# Fitting a minibinder to a PfkB carbohydrate kinase domain

The target is a carbohydrate kinase PfkB domain-containing protein from Candidatus Uhrbacteria, possibly a single domain of it: MEVKILITKNGEFGKIPKKLKPKKVRFSRVRTPFLLISSVLDEFDLTNLSEFNGKVFFDVQGYVRDGNDFGKKKSWKPNKIVFKNIFCLKGTAEELQNISKPRVEAQKQKILLITKGKLGCEIFAFGKQYIVKPTKVIISKNTIGAGDTFFAYFVSRFVKTTKVFDSAKYAVKRTSAFLIAQDN

The starting design is a minibinder of 70 residues: EEVISVAEFAERVRESGRSDELIPLRVRFTDRDLSPSERLEAALLALFEYARSPYAVEVEGVAIFVGARQ

Predicted starting complex, target first:
């Protein structure tokens, strides 16, 4: 649709539709116990992600987003080794439909965060399932940033407490407050 | 290692330029009243809101790679 193309160009504020090459990262040289990757598109070359020697928190959103139309998704089928070190994978149900089902199912034995914006989240952690809902139904027209907000609150609490369910409850609570404030 | 406030970090993220190869910059916050969890939270929220180019930092034991949000 031509209107969406013009909006994309305007939304990039003079960002030329020049092809951006994925940035190389030497994951073997990253020495922290935790690594978080949260892209808008596929900005980072993940070829060597498995060389990181810690726990990876990965938001799938950028790798399943169509760079030509942000309202659309694209299939993302990297070498399965990329998923080997992903300790926590986060996405919406729609986003996760764009990666192979065996990878999603295998992730449930680690941590899989299925975010639902104003409706909370579903979590699989080490084979157990949790559902976290906000205490009050949120009616919001603007959910931009809900996934990022949730991930920021979840990870910041989890890396210090290691409590999956408590971290998810915290993240849902703070994301709900964010959405309410954004809708004012 | 950079030793700055959360506010200075957010401003630096807003003003950041492009990098061809990302090497995480280690950052330690001067904000005395923030817990380690709150410091990491503030860093992530600032990156998610303000990054205008791919950005890499290490904060509180986490290497953070964030794409351009703006």

All structures and binding outcomes here are computed predictions, not laboratory measurements.

The site combines a strand, target Phe34 to Ser38, with a helical surface that includes Asp148, Ala152, Tyr153, Ser156 and Lys160. Binder residues 61 to 67 pair with the strand through backbone hydrogen bonds, placing binder Phe65 against target Val25, Leu35 and Phe44. The binder's second helix presents Leu40, Leu44, Leu45 and Phe48 to the helical surface. Salt bridges join binder Glu41, Glu60 and Arg69 to target Arg174, Lys160 and Asp148, respectively.

Each round mutates the working design, the best so far, and is judged against it.

## Round 1: G61D and G67T

According to the model, G61D with G67T likely has little effect on binding. Both positions keep their backbone pairing. Binder Asp61 adds a salt bridge to target Lys160, while binder Thr67 adds hydrogen bonds to target Glu43 and the Val40 backbone. However, the pose shifts and binder Leu22 leaves target Lys23 and Phe44, so gains and losses may cancel. Neither mutation is kept.

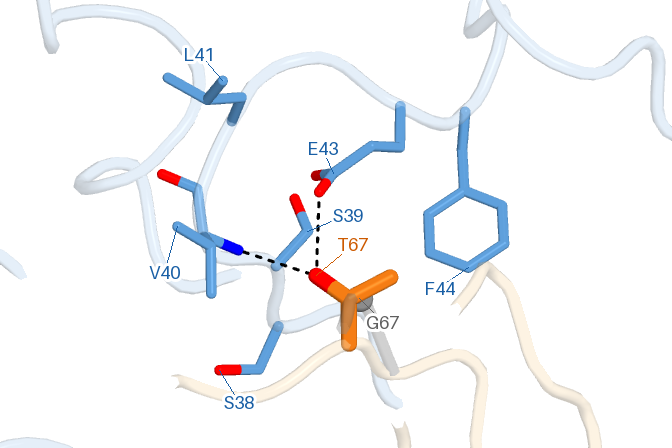
G67T beside target Ser38, Val40, Glu43 and Phe44, with the old side chain gray, the new one orange and target residues blue. Throughout, dashed lines are the polar contacts of just the one model drawn; the text goes by what most predictions agree on, which may be fewer bonds.

## Round 2: F65D and A68G

Swap in F65D and A68G, and predicted binding ends up far weaker. The binder adopts a different pose. Its Asp65 merely grazes target Met1, having lost the phenylalanine's packing and strand pairing, and its Gly68 lacks the former backbone hydrogen bond to target Glu43. A carboxylate is costly to bury among nonpolar groups, which plausibly contributes. The starting design stays.

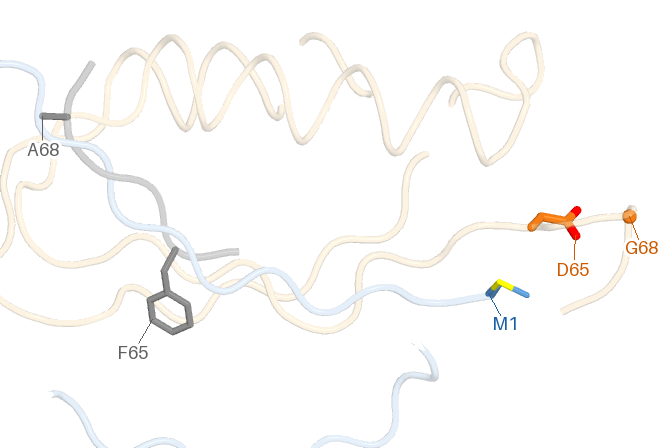
F65D and A68G with target Met1, the old binder superimposed on the new pose.

## Round 3: E60K and F65L

The computed effect of E60K with F65L is unfavorable for binding. Binder Lys60 loses the glutamate's salt bridge and backbone hydrogen bond to target Lys160, whose like charge may repel it. Binder Leu65 keeps the old contacts and adds target Phe27 and Ile37, although touching more residues need not mean fitting as well as an aromatic ring. Both mutations are dropped.

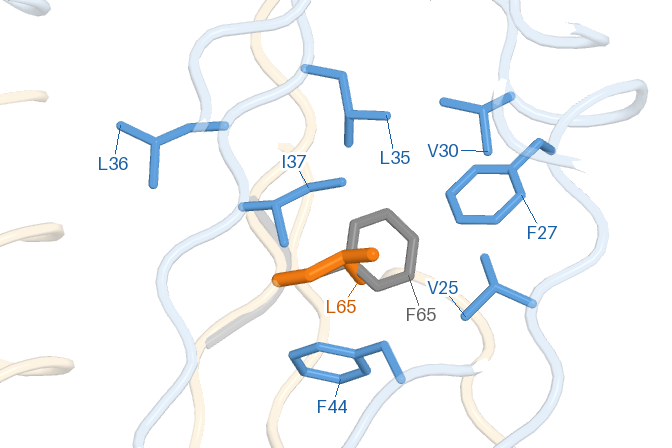
F65L among target Val25, Phe27, Leu35, Ile37 and Phe44.

## Round 4: E1M and E11R

With E1M and E11R, the modelled grip on the target is tighter than before. Binder Glu1 has no steady partner, whereas methionine lies against target Val25 and Phe44 and pairs its backbone with target Lys24. Position 11 makes no lasting contact either way. Binder Leu22 loses its packing, and binder Glu60 its salt bridge. Covering nonpolar surface with methionine is a plausible source of the gain, but neither mutation is tested alone. Both enter the working design.

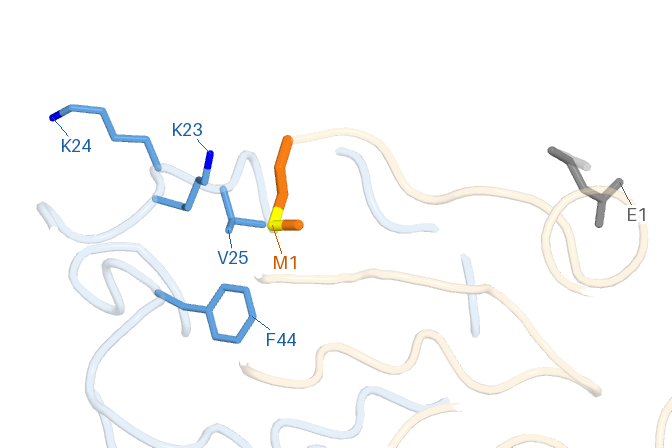
E1M near target Lys23, Lys24, Val25 and Phe44, the old binder superimposed on the new pose.

## Round 5: A68E and Q70V

The model suggests that A68E with Q70V diminishes binding. Binder residue 68 trades its backbone hydrogen bond to target Glu43 for a salt bridge to target Lys23, and the previously unengaged residue 70 bonds through its backbone to target Thr8. Binder Met1 loses its backbone pairing. The new polar links may not repay the cost of displacing water, and the pair is discarded.

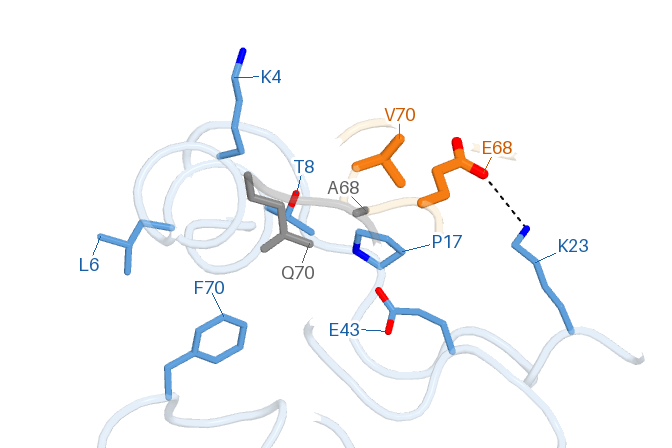
A68E and Q70V with target residues including Thr8, Lys23 and Glu43.

## Round 6: L45M and A68L

Introduce L45M and A68L, and the design is expected to bind more weakly. Binder Met45 keeps target Ala152 but exchanges Tyr153 for Thr149 and Phe178. Binder Leu68 meets target Val3 and Val40 in place of the hydrogen bond to Glu43, while binder Met1 loses part of its hold. The new packing apparently fails to replace the old arrangement, so the working design is unchanged.

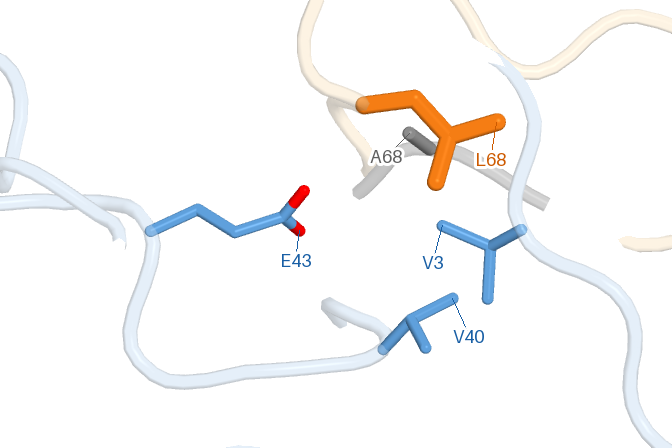
A68L beside target Val3, Val40 and Glu43.

## Round 7: L40Q and Y55W

L40Q with Y55W is predicted to be strongly unfavorable for binding. Where binder Leu40 rests on target Ser156, glutamine only brushes Ser156 and Val159, and several binder contacts with target Lys160 disappear. Binder residue 55 scarcely reaches target Phe44 with either ring. Leucine's shape may help seat this end of the helix, though the bulkier tryptophan could also matter. Neither is retained.

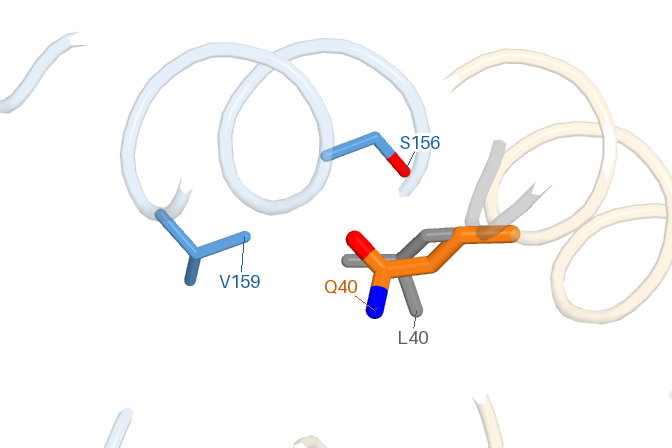
L40Q opposite target Ser156 and Val159.

## Round 8: L40M and P54A

The variant with L40M and P54A has a much looser computed grip. Binder Met40 keeps target Ser156 and adds Val159, while binder Ala54 keeps target Lys23 and Phe44 but loses Glu43. Binder Ser37 and Glu60 again lose contacts with target Lys160. Nonpolar character alone may not suffice at position 40, or the loop may miss proline's rigidity. Both mutations are set aside.

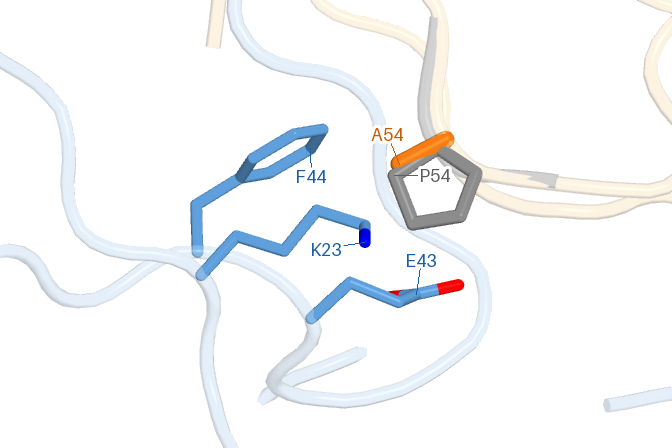
P54A near target Lys23, Glu43 and Phe44.

## Round 9: M1E and G61P

From what the model says, M1E with G61P likely reduces binding. Restoring glutamate at binder position 1 removes the contacts with target Lys24, Val25 and Phe44. Binder Pro61 preserves the backbone bond to target Phe34 and adds packing on Pro33, Phe34 and Val159, but the pose shifts. This fits a useful role for methionine here without excluding a cost from proline. The working design stands.

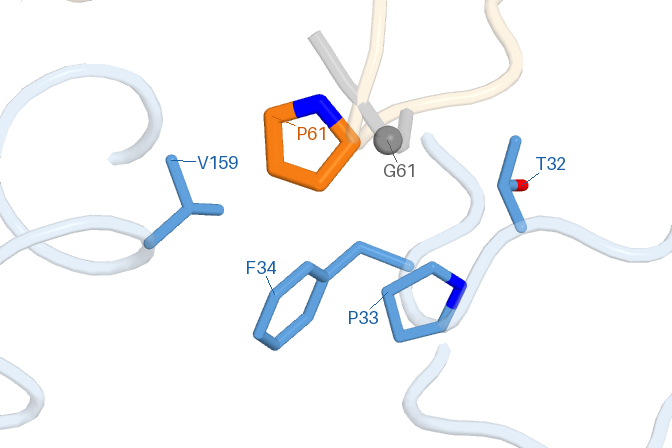
G61P beside target Thr32, Pro33, Phe34 and Val159.

## Round 10: E41D and A68L

Substitute E41D and A68L, and the result is a far weaker binder in the prediction. Binder Asp41 still reaches target Tyr153 and Tyr170 and gains a hydrogen bond to Ser156, but the salt bridge to target Arg174 is gone. Aspartate, one methylene shorter than glutamate, probably lacks the reach. Binder Leu68 keeps its backbone bond and adds packing on target Met1, Val3 and Glu43, yet may share responsibility. Neither goes forward.

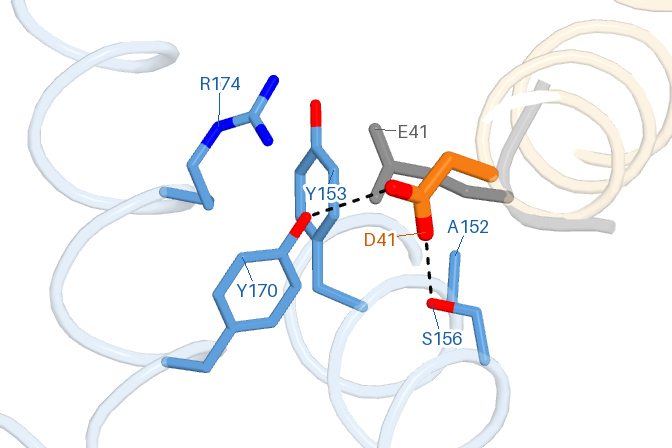
E41D among target Tyr153, Ser156, Tyr170 and Arg174.

## Round 11: E60M and G67N

The modelled effect of E60M with G67N is roughly neutral. Binder Met60 gives up the backbone hydrogen bond to target Lys160. Binder Asn67 keeps glycine's pairing with target Ser38 and adds bonds to Val40 and Glu43, much as threonine does in round 1. Lost packing at binder Leu44 and Val62 may offset these additions. The pair is not adopted.

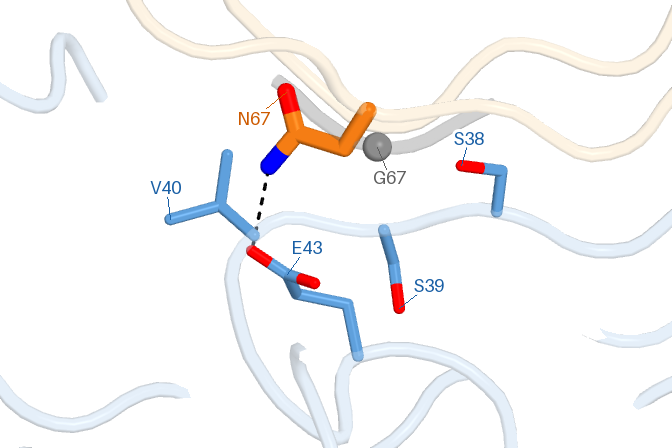
G67N alongside target Ser38, Ser39, Val40 and Glu43.

## Round 12: Y50H and F65Y

With Y50H and F65Y, the predicted grip is tighter than before. Binder Tyr65 retains the strand pairing and the packing on target Leu35 and Phe44, exchanges Val25 and Ile37 for Phe27, and hydrogen-bonds to both the side chain and backbone of target Ser28. Tyrosine seems suited to a nonpolar patch with a polar rim, offering a ring for one and a hydroxyl for the other.

Binder position 50 has no steady contact before or after, though an indirect contribution remains possible. Binder Met1 lets go of the target, while binder Leu22 takes up target Val25. Both mutations join the working design.

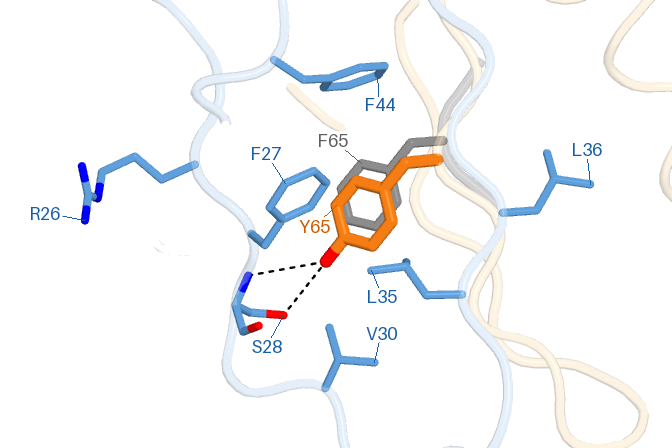
F65Y among target Phe27, Ser28, Leu35 and Phe44.

## Round 13: Y65M and R69N

The model indicates that Y65M with R69N greatly diminishes binding. Binder Met65 retains nonpolar contacts but loses the bonds to target Ser28. Binder Asn69 only skims target Val40, without arginine's hydrogen bonds to target Ser38 or its salt bridge to Asp148. The pose shifts, plausibly because both polar anchors go at once. The mutations are rejected.

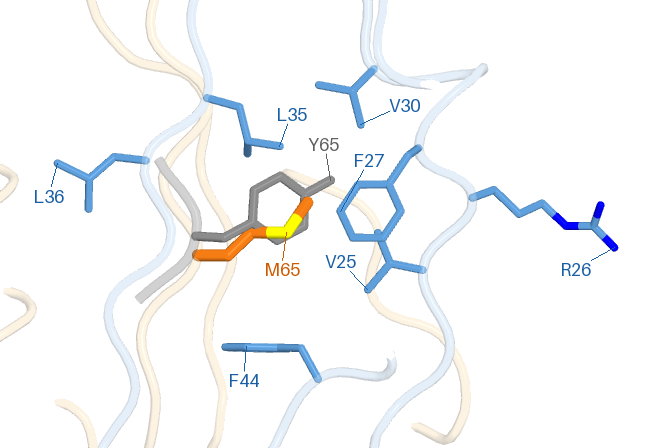
Y65M near target Val25, Phe27, Leu35 and Phe44.

## Round 14: E41Y and Y65N

Swap in E41Y and Y65N, and computed binding ends up weaker. Binder Tyr41 leans on target Tyr153 and Ser156 but forfeits the polar links to Tyr170 and Arg174. Binder Asn65 stays paired with the strand and touches target Ile37 and Phe44, while losing Phe27, Ser28 and Leu35. Either loss could explain the decline, and neither mutation is kept.

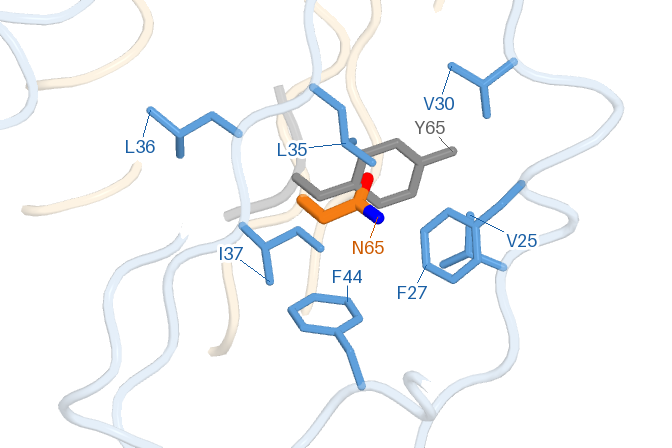
Y65N with target Phe27, Leu35, Ile37 and Phe44.

## Round 15: S19A and L45Y

The expected effect of S19A with L45Y is highly unfavorable for binding. Binder position 19 has no stable contact in either form. Binder Leu45 fits against target Thr149, Ala152 and Tyr153, whereas tyrosine holds none of them steadily. The larger, more rigid side chain probably cannot occupy leucine's place, although S19A is not ruled out. The working design remains.

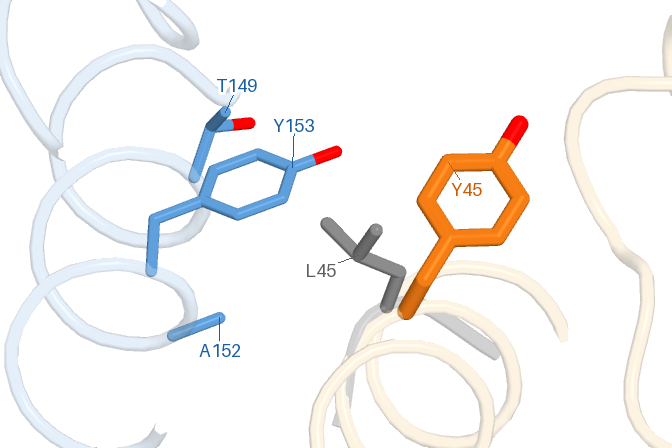
L45Y opposite target Thr149, Ala152 and Tyr153.

## Round 16: G61N and Y65A

With G61N and Y65A, the modelled grip is far looser. Both positions keep their backbone pairing, and binder Asn61 adds contact with target Pro33. Binder Ala65 touches target Ile37 and Phe44 but no longer reaches Phe27, Ser28 or Leu35, and the pose shifts. Strand pairing apparently cannot make up for the missing side chain. Both mutations are dropped.

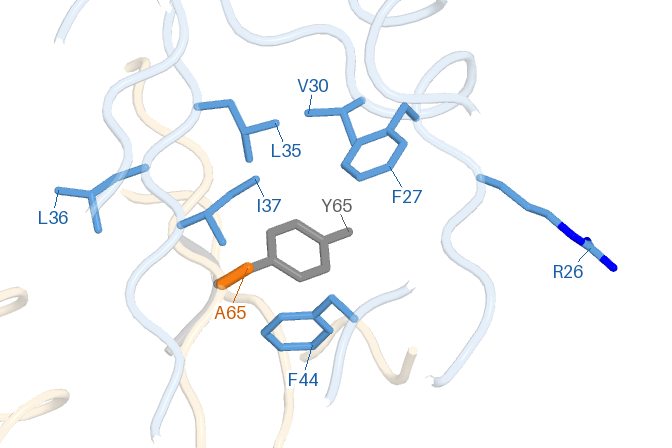
Y65A near target Phe27, Leu35, Ile37 and Phe44.

## Round 17: L44R and Y65L

By the model's account, L44R with Y65L likely weakens binding sharply. Binder residue 44 leaves target Leu36 and Ala152 and lies against Asp148 without forming a salt bridge. Binder Leu65 loses target Phe27, Ser28 and Leu35, along with the backbone pairing to Ser38. The pose shifts, perhaps because a charge enters a nonpolar position just as the strand loses its ring. Neither is carried forward.

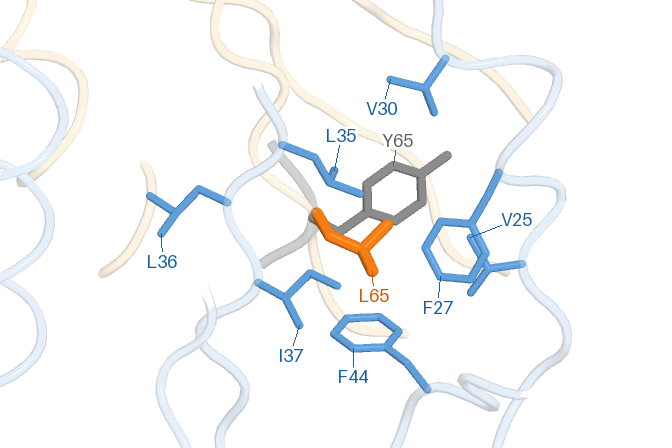
Y65L among target Phe27, Leu35, Leu36, Ile37 and Phe44.

## What the target wants from a binder

The best design comes from round 12 and carries E1M, E11R, Y50H and F65Y. It is predicted to bind far better than the starting design, with a confidently modelled interface.

Its sequence is: MEVISVAEFARRVRESGRSDELIPLRVRFTDRDLSPSERLEAALLALFEHARSPYAVEVEGVAIYVGARQ

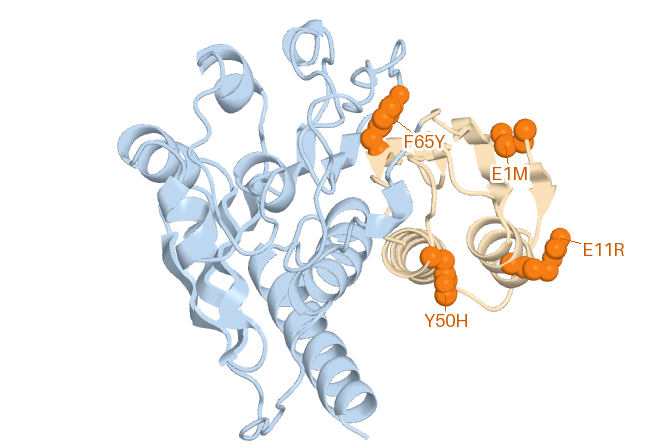
The final complex, with the target pale blue, the binder pale orange and side chains that differ from the start as orange spheres.

The predictions favor a binder strand that pairs with target Phe34, Leu36 and Ser38 and carries an aromatic ring at position 65, preferably tyrosine, which also reaches target Ser28. On the binder helix, they favor leucines at 40, 44 and 45, which together with Phe48 cover the surface around target Ala152 and Ser156. Long charged side chains complete the interface: binder Glu41 for target Tyr170 and Arg174, and binder Arg69 for target Ser38 and Asp148. Nonpolar cover for target Val25 may also help, whether from binder Met1 or, as in the final design, Leu22.

Because the mutations come in pairs, preferences at single positions remain inferences. With that caution, the predictions argue against removing the ring at 65, replacing those helix leucines, shortening or neutralizing residues 41 and 69, and exchanging binder Ala68 for glycine, glutamate or leucine. Extra hydrogen bonds at position 67 bring no net predicted gain in the pairs tried, so any new contact is best weighed against the contacts lost with it.